Substitutions in a nanobody directed at a bacterial RNA-binding protein

The target was an RNA-binding protein from Alphaproteobacteria, possibly a single domain of it.

Target sequence: MSDRLRLDKWLWHARFFKTRGLAQDIIQSGRMRVNGDKIHKSSREIGKGDVLTFPQADRVRVIRVIGIPLRRGSAPEAQIHYEDLDPIPSRMPEDPDAVSFPPPDA

Starting nanobody, numbered sequentially like the target: EVQLVESGGGLVQAGGSLRLSCAASGFTDNIPFMTWYRQAPGKEREWVAAITTSGISFYADSVKGRFTISRDNSKNTVYLQMNSLKPEDTAVYYCNVETMSLGGKGYEYWGQGTQVTVSS

All structures and effects on binding were computational predictions rather than measurements.

The first candidate carried p.Ser54Tyr in the nanobody's CDR2 loop, and the prediction was that it weakened binding. Ser54 had donated or accepted a hydrogen bond with target Asp86, whereas the tyrosine variant could not be placed reliably on the target. The ring may have been too bulky and rigid for this site. The starting design remained the running best.

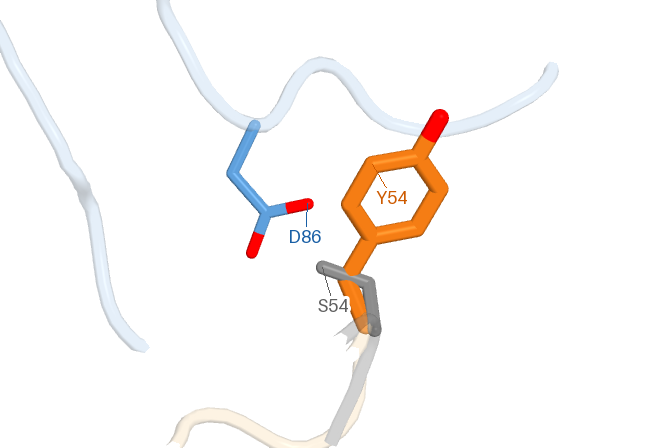
The p.Ser54Tyr variant laid onto the earlier pose near target Asp86, with the old side chain gray, the new one orange and target residues blue. Each close-up shows one of several predicted models, with close polar atoms joined by dashes; a bond that most other predictions lack is treated as absent in the text.

Predicted binding after p.Ser54Arg was about unchanged. Arginine replaced serine's hydrogen bond with a salt bridge to target Asp86 and also hydrogen-bonded to the backbone of target Pro87. The cost of ordering a long, flexible side chain may have offset these gains, and serine was retained.

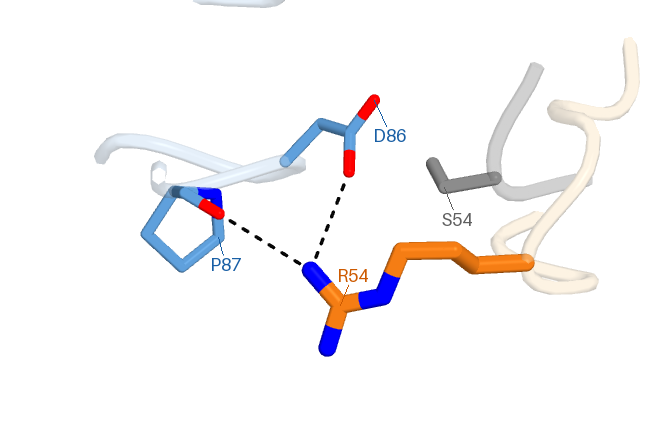
The p.Ser54Arg substitution with target Asp86 and Pro87.

The p.Glu98Ile candidate, altered in CDR3, was predicted to bind less tightly than the running best. Glu98 had formed salt bridges with target Arg33 and Lys38. Isoleucine cannot pair with either positive charge, which probably explained why no dependable pose emerged.

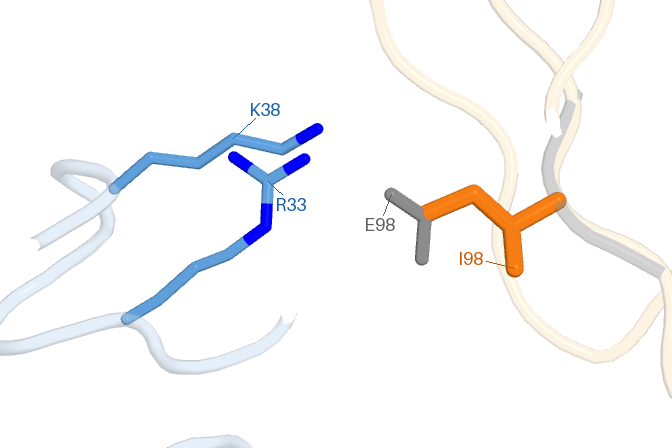
The p.Glu98Ile variant laid onto the earlier pose, with target Arg33 and Lys38.

Following p.Met100Asn, also in CDR3, the modelled complex was less stable. Met100 had rested against target Pro55 and Val60, and the variant's placement was uncertain. A short, polar amide was presumably a poor cover for these nonpolar residues, and methionine stayed.

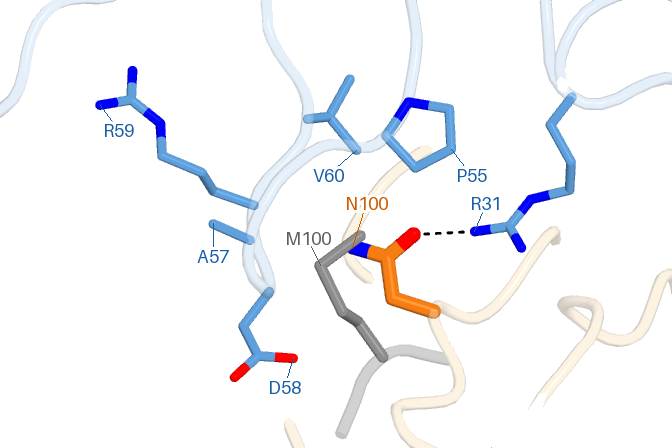
The p.Met100Asn substitution with target Arg31, Pro55 and Ala57 through Val60.

The sequence containing p.Phe33Ile in CDR1 and p.Leu102Arg in CDR3 was computed to bind more tightly. Nanobody Ile33 kept phenylalanine's packing against target Arg33 and Thr53 but gave up Val60. Arg102, like the leucine before it, only grazed target Asp58. Elsewhere, the nanobody's framework residue Trp47 gained a hydrogen bond to the backbone of target Gly36. The nanobody may have seated better, although neither substitution could be credited alone. Both entered the running best.

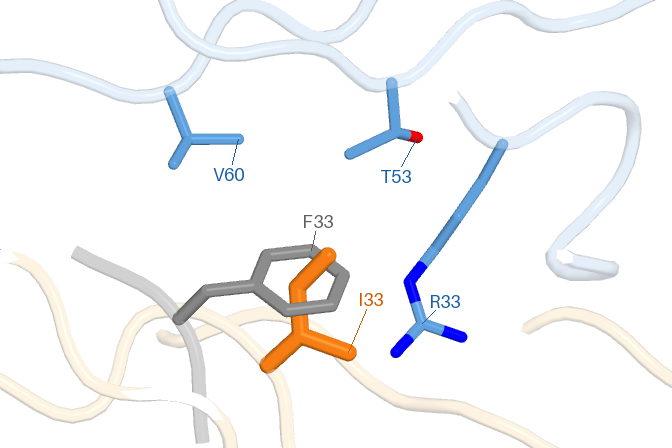
The p.Phe33Ile substitution with target Arg33, Thr53 and Val60.

The calculation suggested that p.Glu108Trp in CDR3 greatly weakened binding. Glu108 had made a salt bridge with target Lys38, and the variant had no trustworthy pose. Exchanging a carboxylate for a large neutral ring probably left this basic patch less well matched.

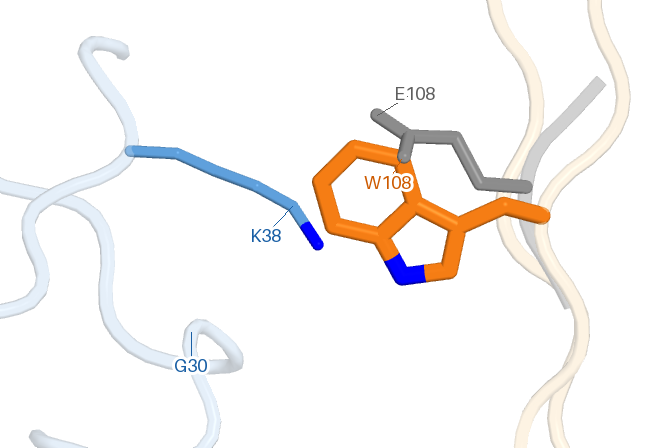
The p.Glu108Trp substitution with target Gly30 and Lys38.

Predicted binding after p.Gly103Ala together with p.Glu108Gly was sharply reduced. Nanobody Gly103 had merely brushed target Pro102 and Pro103, while Glu108 had paired with target Lys38. The new arrangement could not be established. The substitutions were not separated, but the poor results with both a large and a tiny residue at position 108 pointed toward the missing charge.

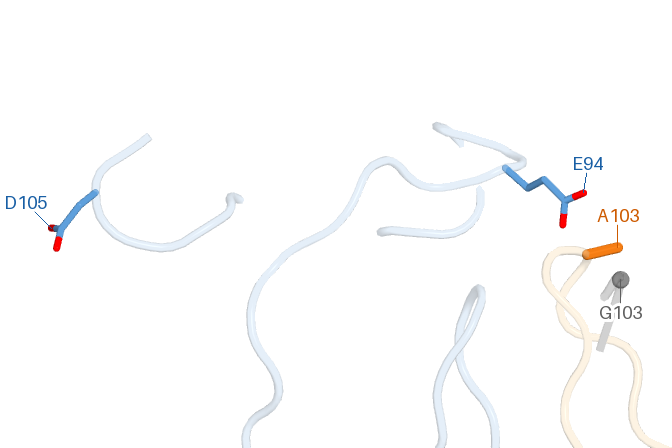
The p.Gly103Ala substitution with target Glu94 and Asp105.

The p.Ser54Asn candidate was predicted to bind far more tightly than the running best. In this background, Ser54 made only faint contact with target Asp86. Asparagine packed against that residue, hydrogen-bonded to it and also bonded to the backbone of target Leu85. Its compact amide apparently offered more reach than serine without tyrosine's bulk or arginine's flexibility, although those had been tried in an earlier background. Asn54 was carried forward.

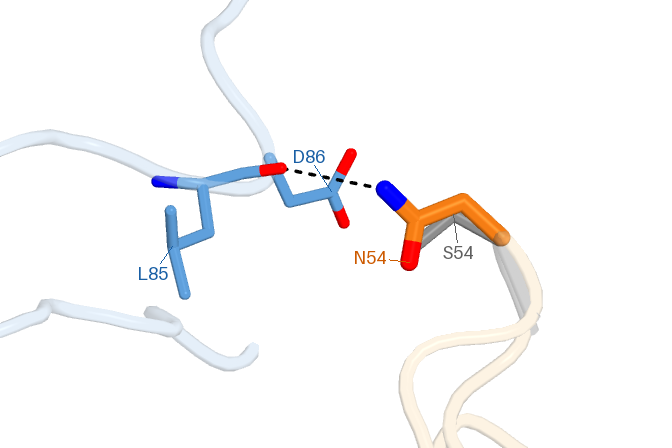
The p.Ser54Asn substitution with target Leu85 and Asp86.

Following p.Gly103Glu in CDR3, the computed complex was less stable. Gly103 had by now lain at the fringe of target Ala57 and Asp58, and glutamate found no consistent partner. Nanobody Gly104 gained a backbone hydrogen bond to target Arg31, but Met100 lost its packing against target Asp58. Repulsion from that aspartate or reduced loop flexibility may have been responsible. Glycine was kept.

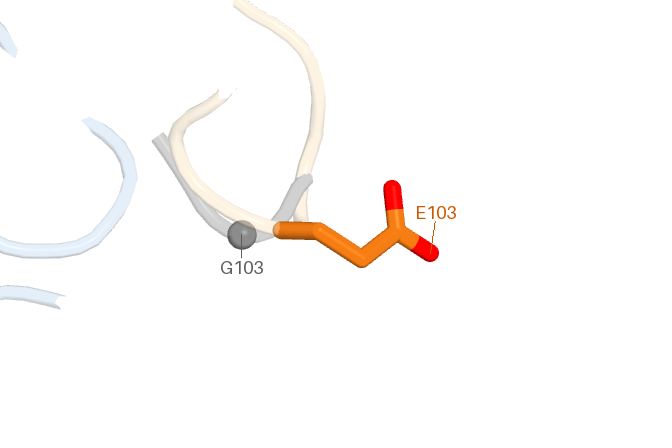
The p.Gly103Glu substitution, with no target residue near enough to be drawn.

The sequence containing p.Pro32Glu in CDR1 and p.Ile56Val in CDR2 was modelled as binding far more loosely. Glu32 still lay against target Val60, as proline had, but the shorter Val56 scarcely reached target Val62 and Leu85, which isoleucine had covered. The pose also shifted. Either a charge beside a nonpolar surface or the thinner packing could have contributed, and neither substitution was retained.

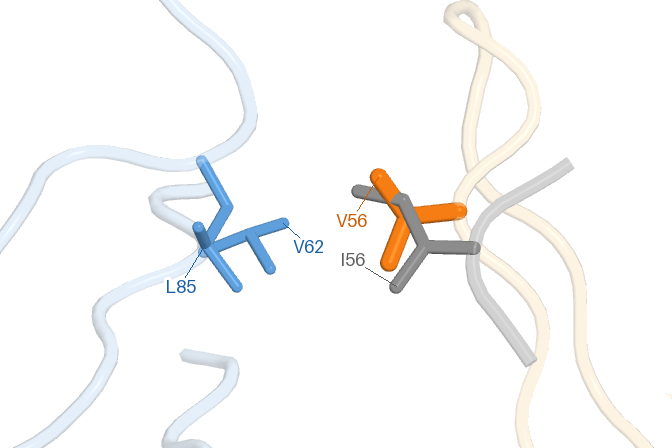
The p.Ile56Val substitution with target Val62 and Leu85.

For p.Pro32Arg alone, the prediction was much weaker binding. Arginine preserved the contact with target Val60, but neighbouring nanobody Ile33 lost its packing against target Thr53. Contact with Val60 was evidently insufficient, and proline's rigid, nonpolar ring may also have held CDR1 in a useful shape.

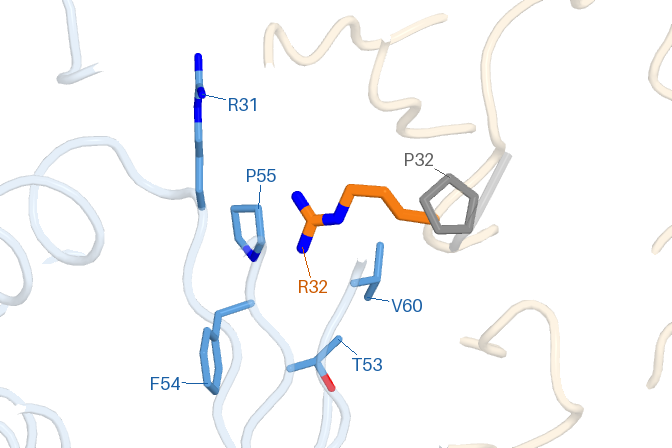
The p.Pro32Arg substitution with target Arg31, Thr53, Phe54, Pro55 and Val60.

Computed binding after p.Glu98Phe was greatly reduced. The salt bridges to target Arg33 and Lys38 gave way to ring packing against target Arg33, Thr53 and Val60, and the nanobody moved. Its Ile33 traded target Arg33 for Val62, and its Tyr37 gained packing and a backbone hydrogen bond at target Gly36. However, its Thr35 lost a hydrogen bond to target Arg33, and its Trp47 left target Asp37. As with isoleucine, a hydrophobic side chain seemed unable to replace the charge at position 98.

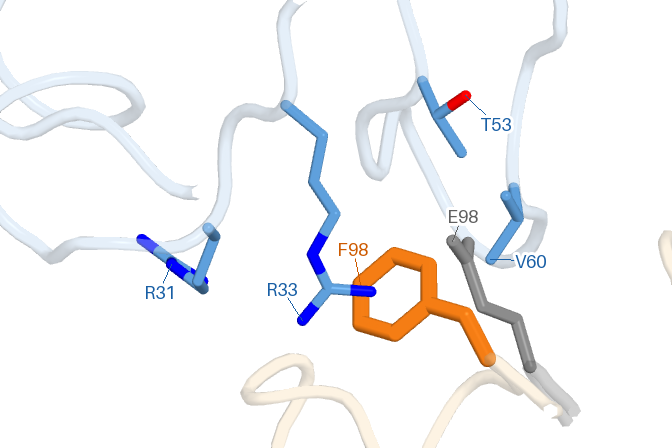
The p.Glu98Phe substitution, with the old nanobody laid onto the new pose beside target Arg31, Arg33, Thr53 and Val60.

The p.Gly106Gln candidate, changed in CDR3, was predicted to bind much less tightly than the running best. Glutamine packed against target Arg31, which glycine had hardly contacted, but the pose changed. Hydrogen bonding to target Arg33 passed from nanobody Thr35 to Tyr37 and Asn96, while nanobody Asn54 lost its hydrogen bond and packing with target Asp86. A local gain thus appeared to cost more valuable contacts elsewhere.

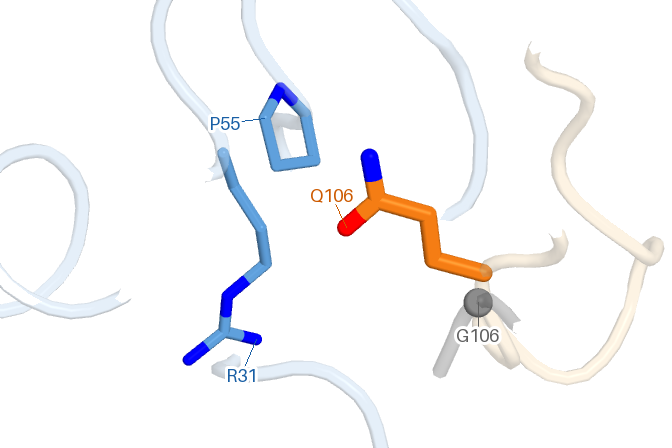
The p.Gly106Gln substitution with target Arg31 and Pro55.

Following p.Phe58Thr in CDR2, the modelled complex was far less stable. Phe58 had lain across target Asn35, Gly36 and Val51, and the variant lacked a well-defined pose. Threonine was probably too small and polar to cover the same surface.

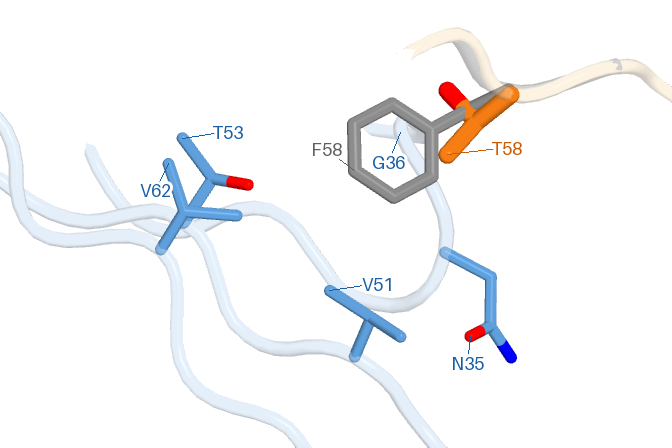
The p.Phe58Thr variant laid onto the earlier pose, with target Asn35, Gly36, Val51, Thr53 and Val62.

The sequence containing p.Phe58Tyr was computed to bind much more loosely. Tyrosine retained the ring that had met target Asn35, Gly36 and Val51, yet no reliable placement resulted. Its hydroxyl may have lacked room or a bonding partner, although the contacts could not settle this. Phe58 stayed.

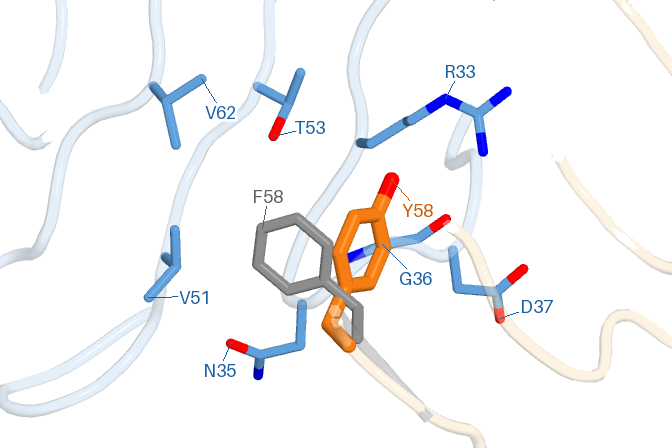
The p.Phe58Tyr variant laid onto the earlier pose, with target residues including Asn35, Gly36 and Val51.

Combining p.Thr35Gln in CDR1 with p.Gly106Asn was predicted to weaken binding severely. Nanobody Thr35 had hydrogen-bonded to target Arg33, and Gly106 had skimmed target Arg31. The variant's contacts remained uncertain. Both substitutions added bulk near these arginines, so crowding was plausible, but their effects could not be separated.

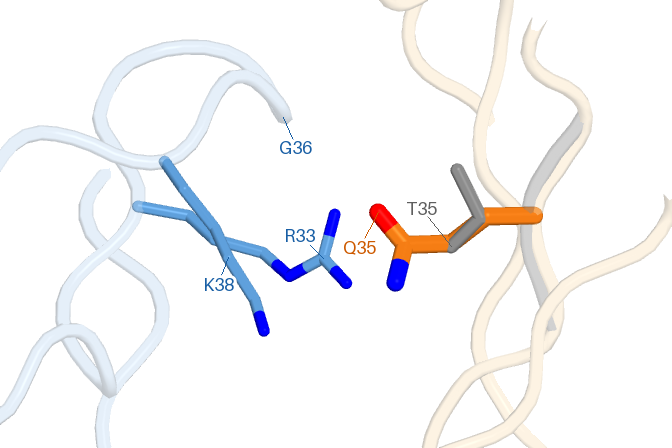
The p.Thr35Gln substitution, with the variant laid onto the earlier pose beside target Arg33, Gly36 and Lys38.

Predicted binding after p.Thr52Tyr in CDR2 was improved. Threonine had packed only against target Val62, whereas tyrosine spanned target strand residues Val51, Thr53 and Val62 and hydrogen-bonded to Thr53. A ring with a polar tip seemed well suited to this mixed surface. Nanobody Asn30 and Tyr37 gained hydrogen bonds to target Asp86 and Arg33, respectively, and nanobody Ala50 settled against target Gly36. In exchange, the nanobody lost Ile33's packing against target Thr53, Thr35's bond to target Arg33 and Asn54's bond to the target's Leu85 backbone. This candidate became the running best.

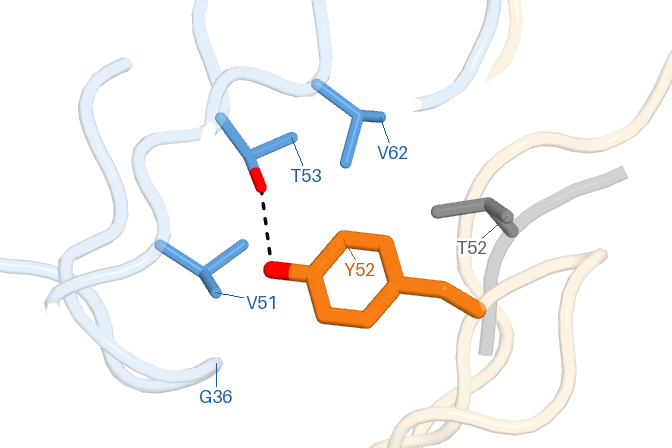
The p.Thr52Tyr substitution with target Gly36, Val51, Thr53 and Val62.

The p.Asn54Met candidate was predicted to bind about as tightly as the running best. With Tyr52 present, Asn54 had retained only a glancing contact with target Leu85. Methionine packed against that leucine without a clear benefit. Position 54 may have mattered less once nanobody Asn30 engaged target Asp86, and asparagine was kept.

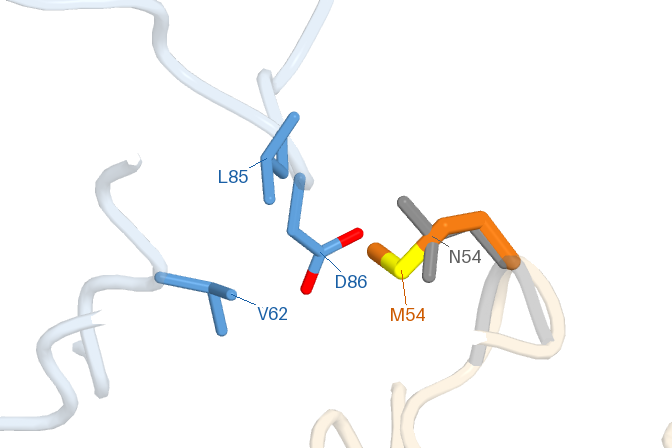
The p.Asn54Met substitution with target Val62, Leu85 and Asp86.

Following p.Pro32Ser, the computed complex was much less stable. Proline's packing against target Val60 dwindled to a slight touch, and the nanobody shifted. Its Thr35 regained a hydrogen bond to target Arg33, but Asn30 lost its bond to target Asp86, Tyr52 left target Val51, and Glu108 lost a salt bridge to target Arg33. These widespread changes again suggested that proline helped position the binding surface.

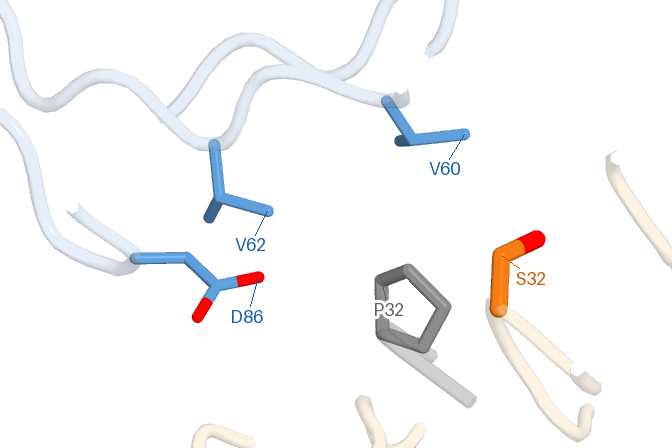
The p.Pro32Ser substitution with target Val60, Val62 and Asp86.

The best design overall combined p.Phe33Ile, p.Thr52Tyr, p.Ser54Asn and p.Leu102Arg. It was predicted to bind far better than the starting nanobody, with a confidently modelled interface.

Final sequence: EVQLVESGGGLVQAGGSLRLSCAASGFTDNIPIMTWYRQAPGKEREWVAAIYTNGISFYADSVKGRFTISRDNSKNTVYLQMNSLKPEDTAVYYCNVETMSRGGKGYEYWGQGTQVTVSS

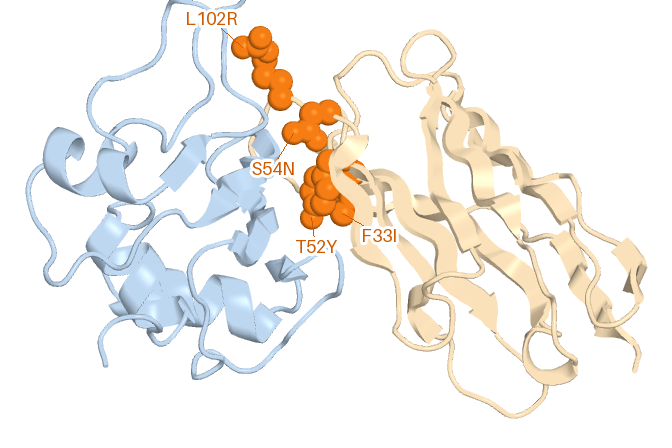
The whole final complex, with the target pale blue, the nanobody pale orange and side chains that differ from the start as orange spheres.

Against this target, the predictions favored acidic side chains at nanobody positions 98 and 108 to pair with target Arg33 and Lys38. Nanobody Tyr37 and Asn96 added hydrogen bonds to that arginine, and Ile33 packed against it. Aromatic residues covered the neighbouring strands and loop: Tyr52 on target Val51, Thr53 and Val62, Phe58 on target Asn35 and Val51, and Trp47 on target Gly36 and Asp37. The favored design also placed Pro32 against target Val60, Met100 along target Asp58 and Arg59, and a hydrogen-bonding amide at target Asp86, supplied first by Asn54 and finally by Asn30.

The predictions disfavored removing either glutamate, replacing Pro32, putting a short polar residue at position 100, and either shrinking Phe58 or adding a hydroxyl to it. They also went against tyrosine at position 54 and the larger residues tried at Gly103 and Gly106. Added contacts brought no predicted benefit when they came with a shift in the nanobody's pose.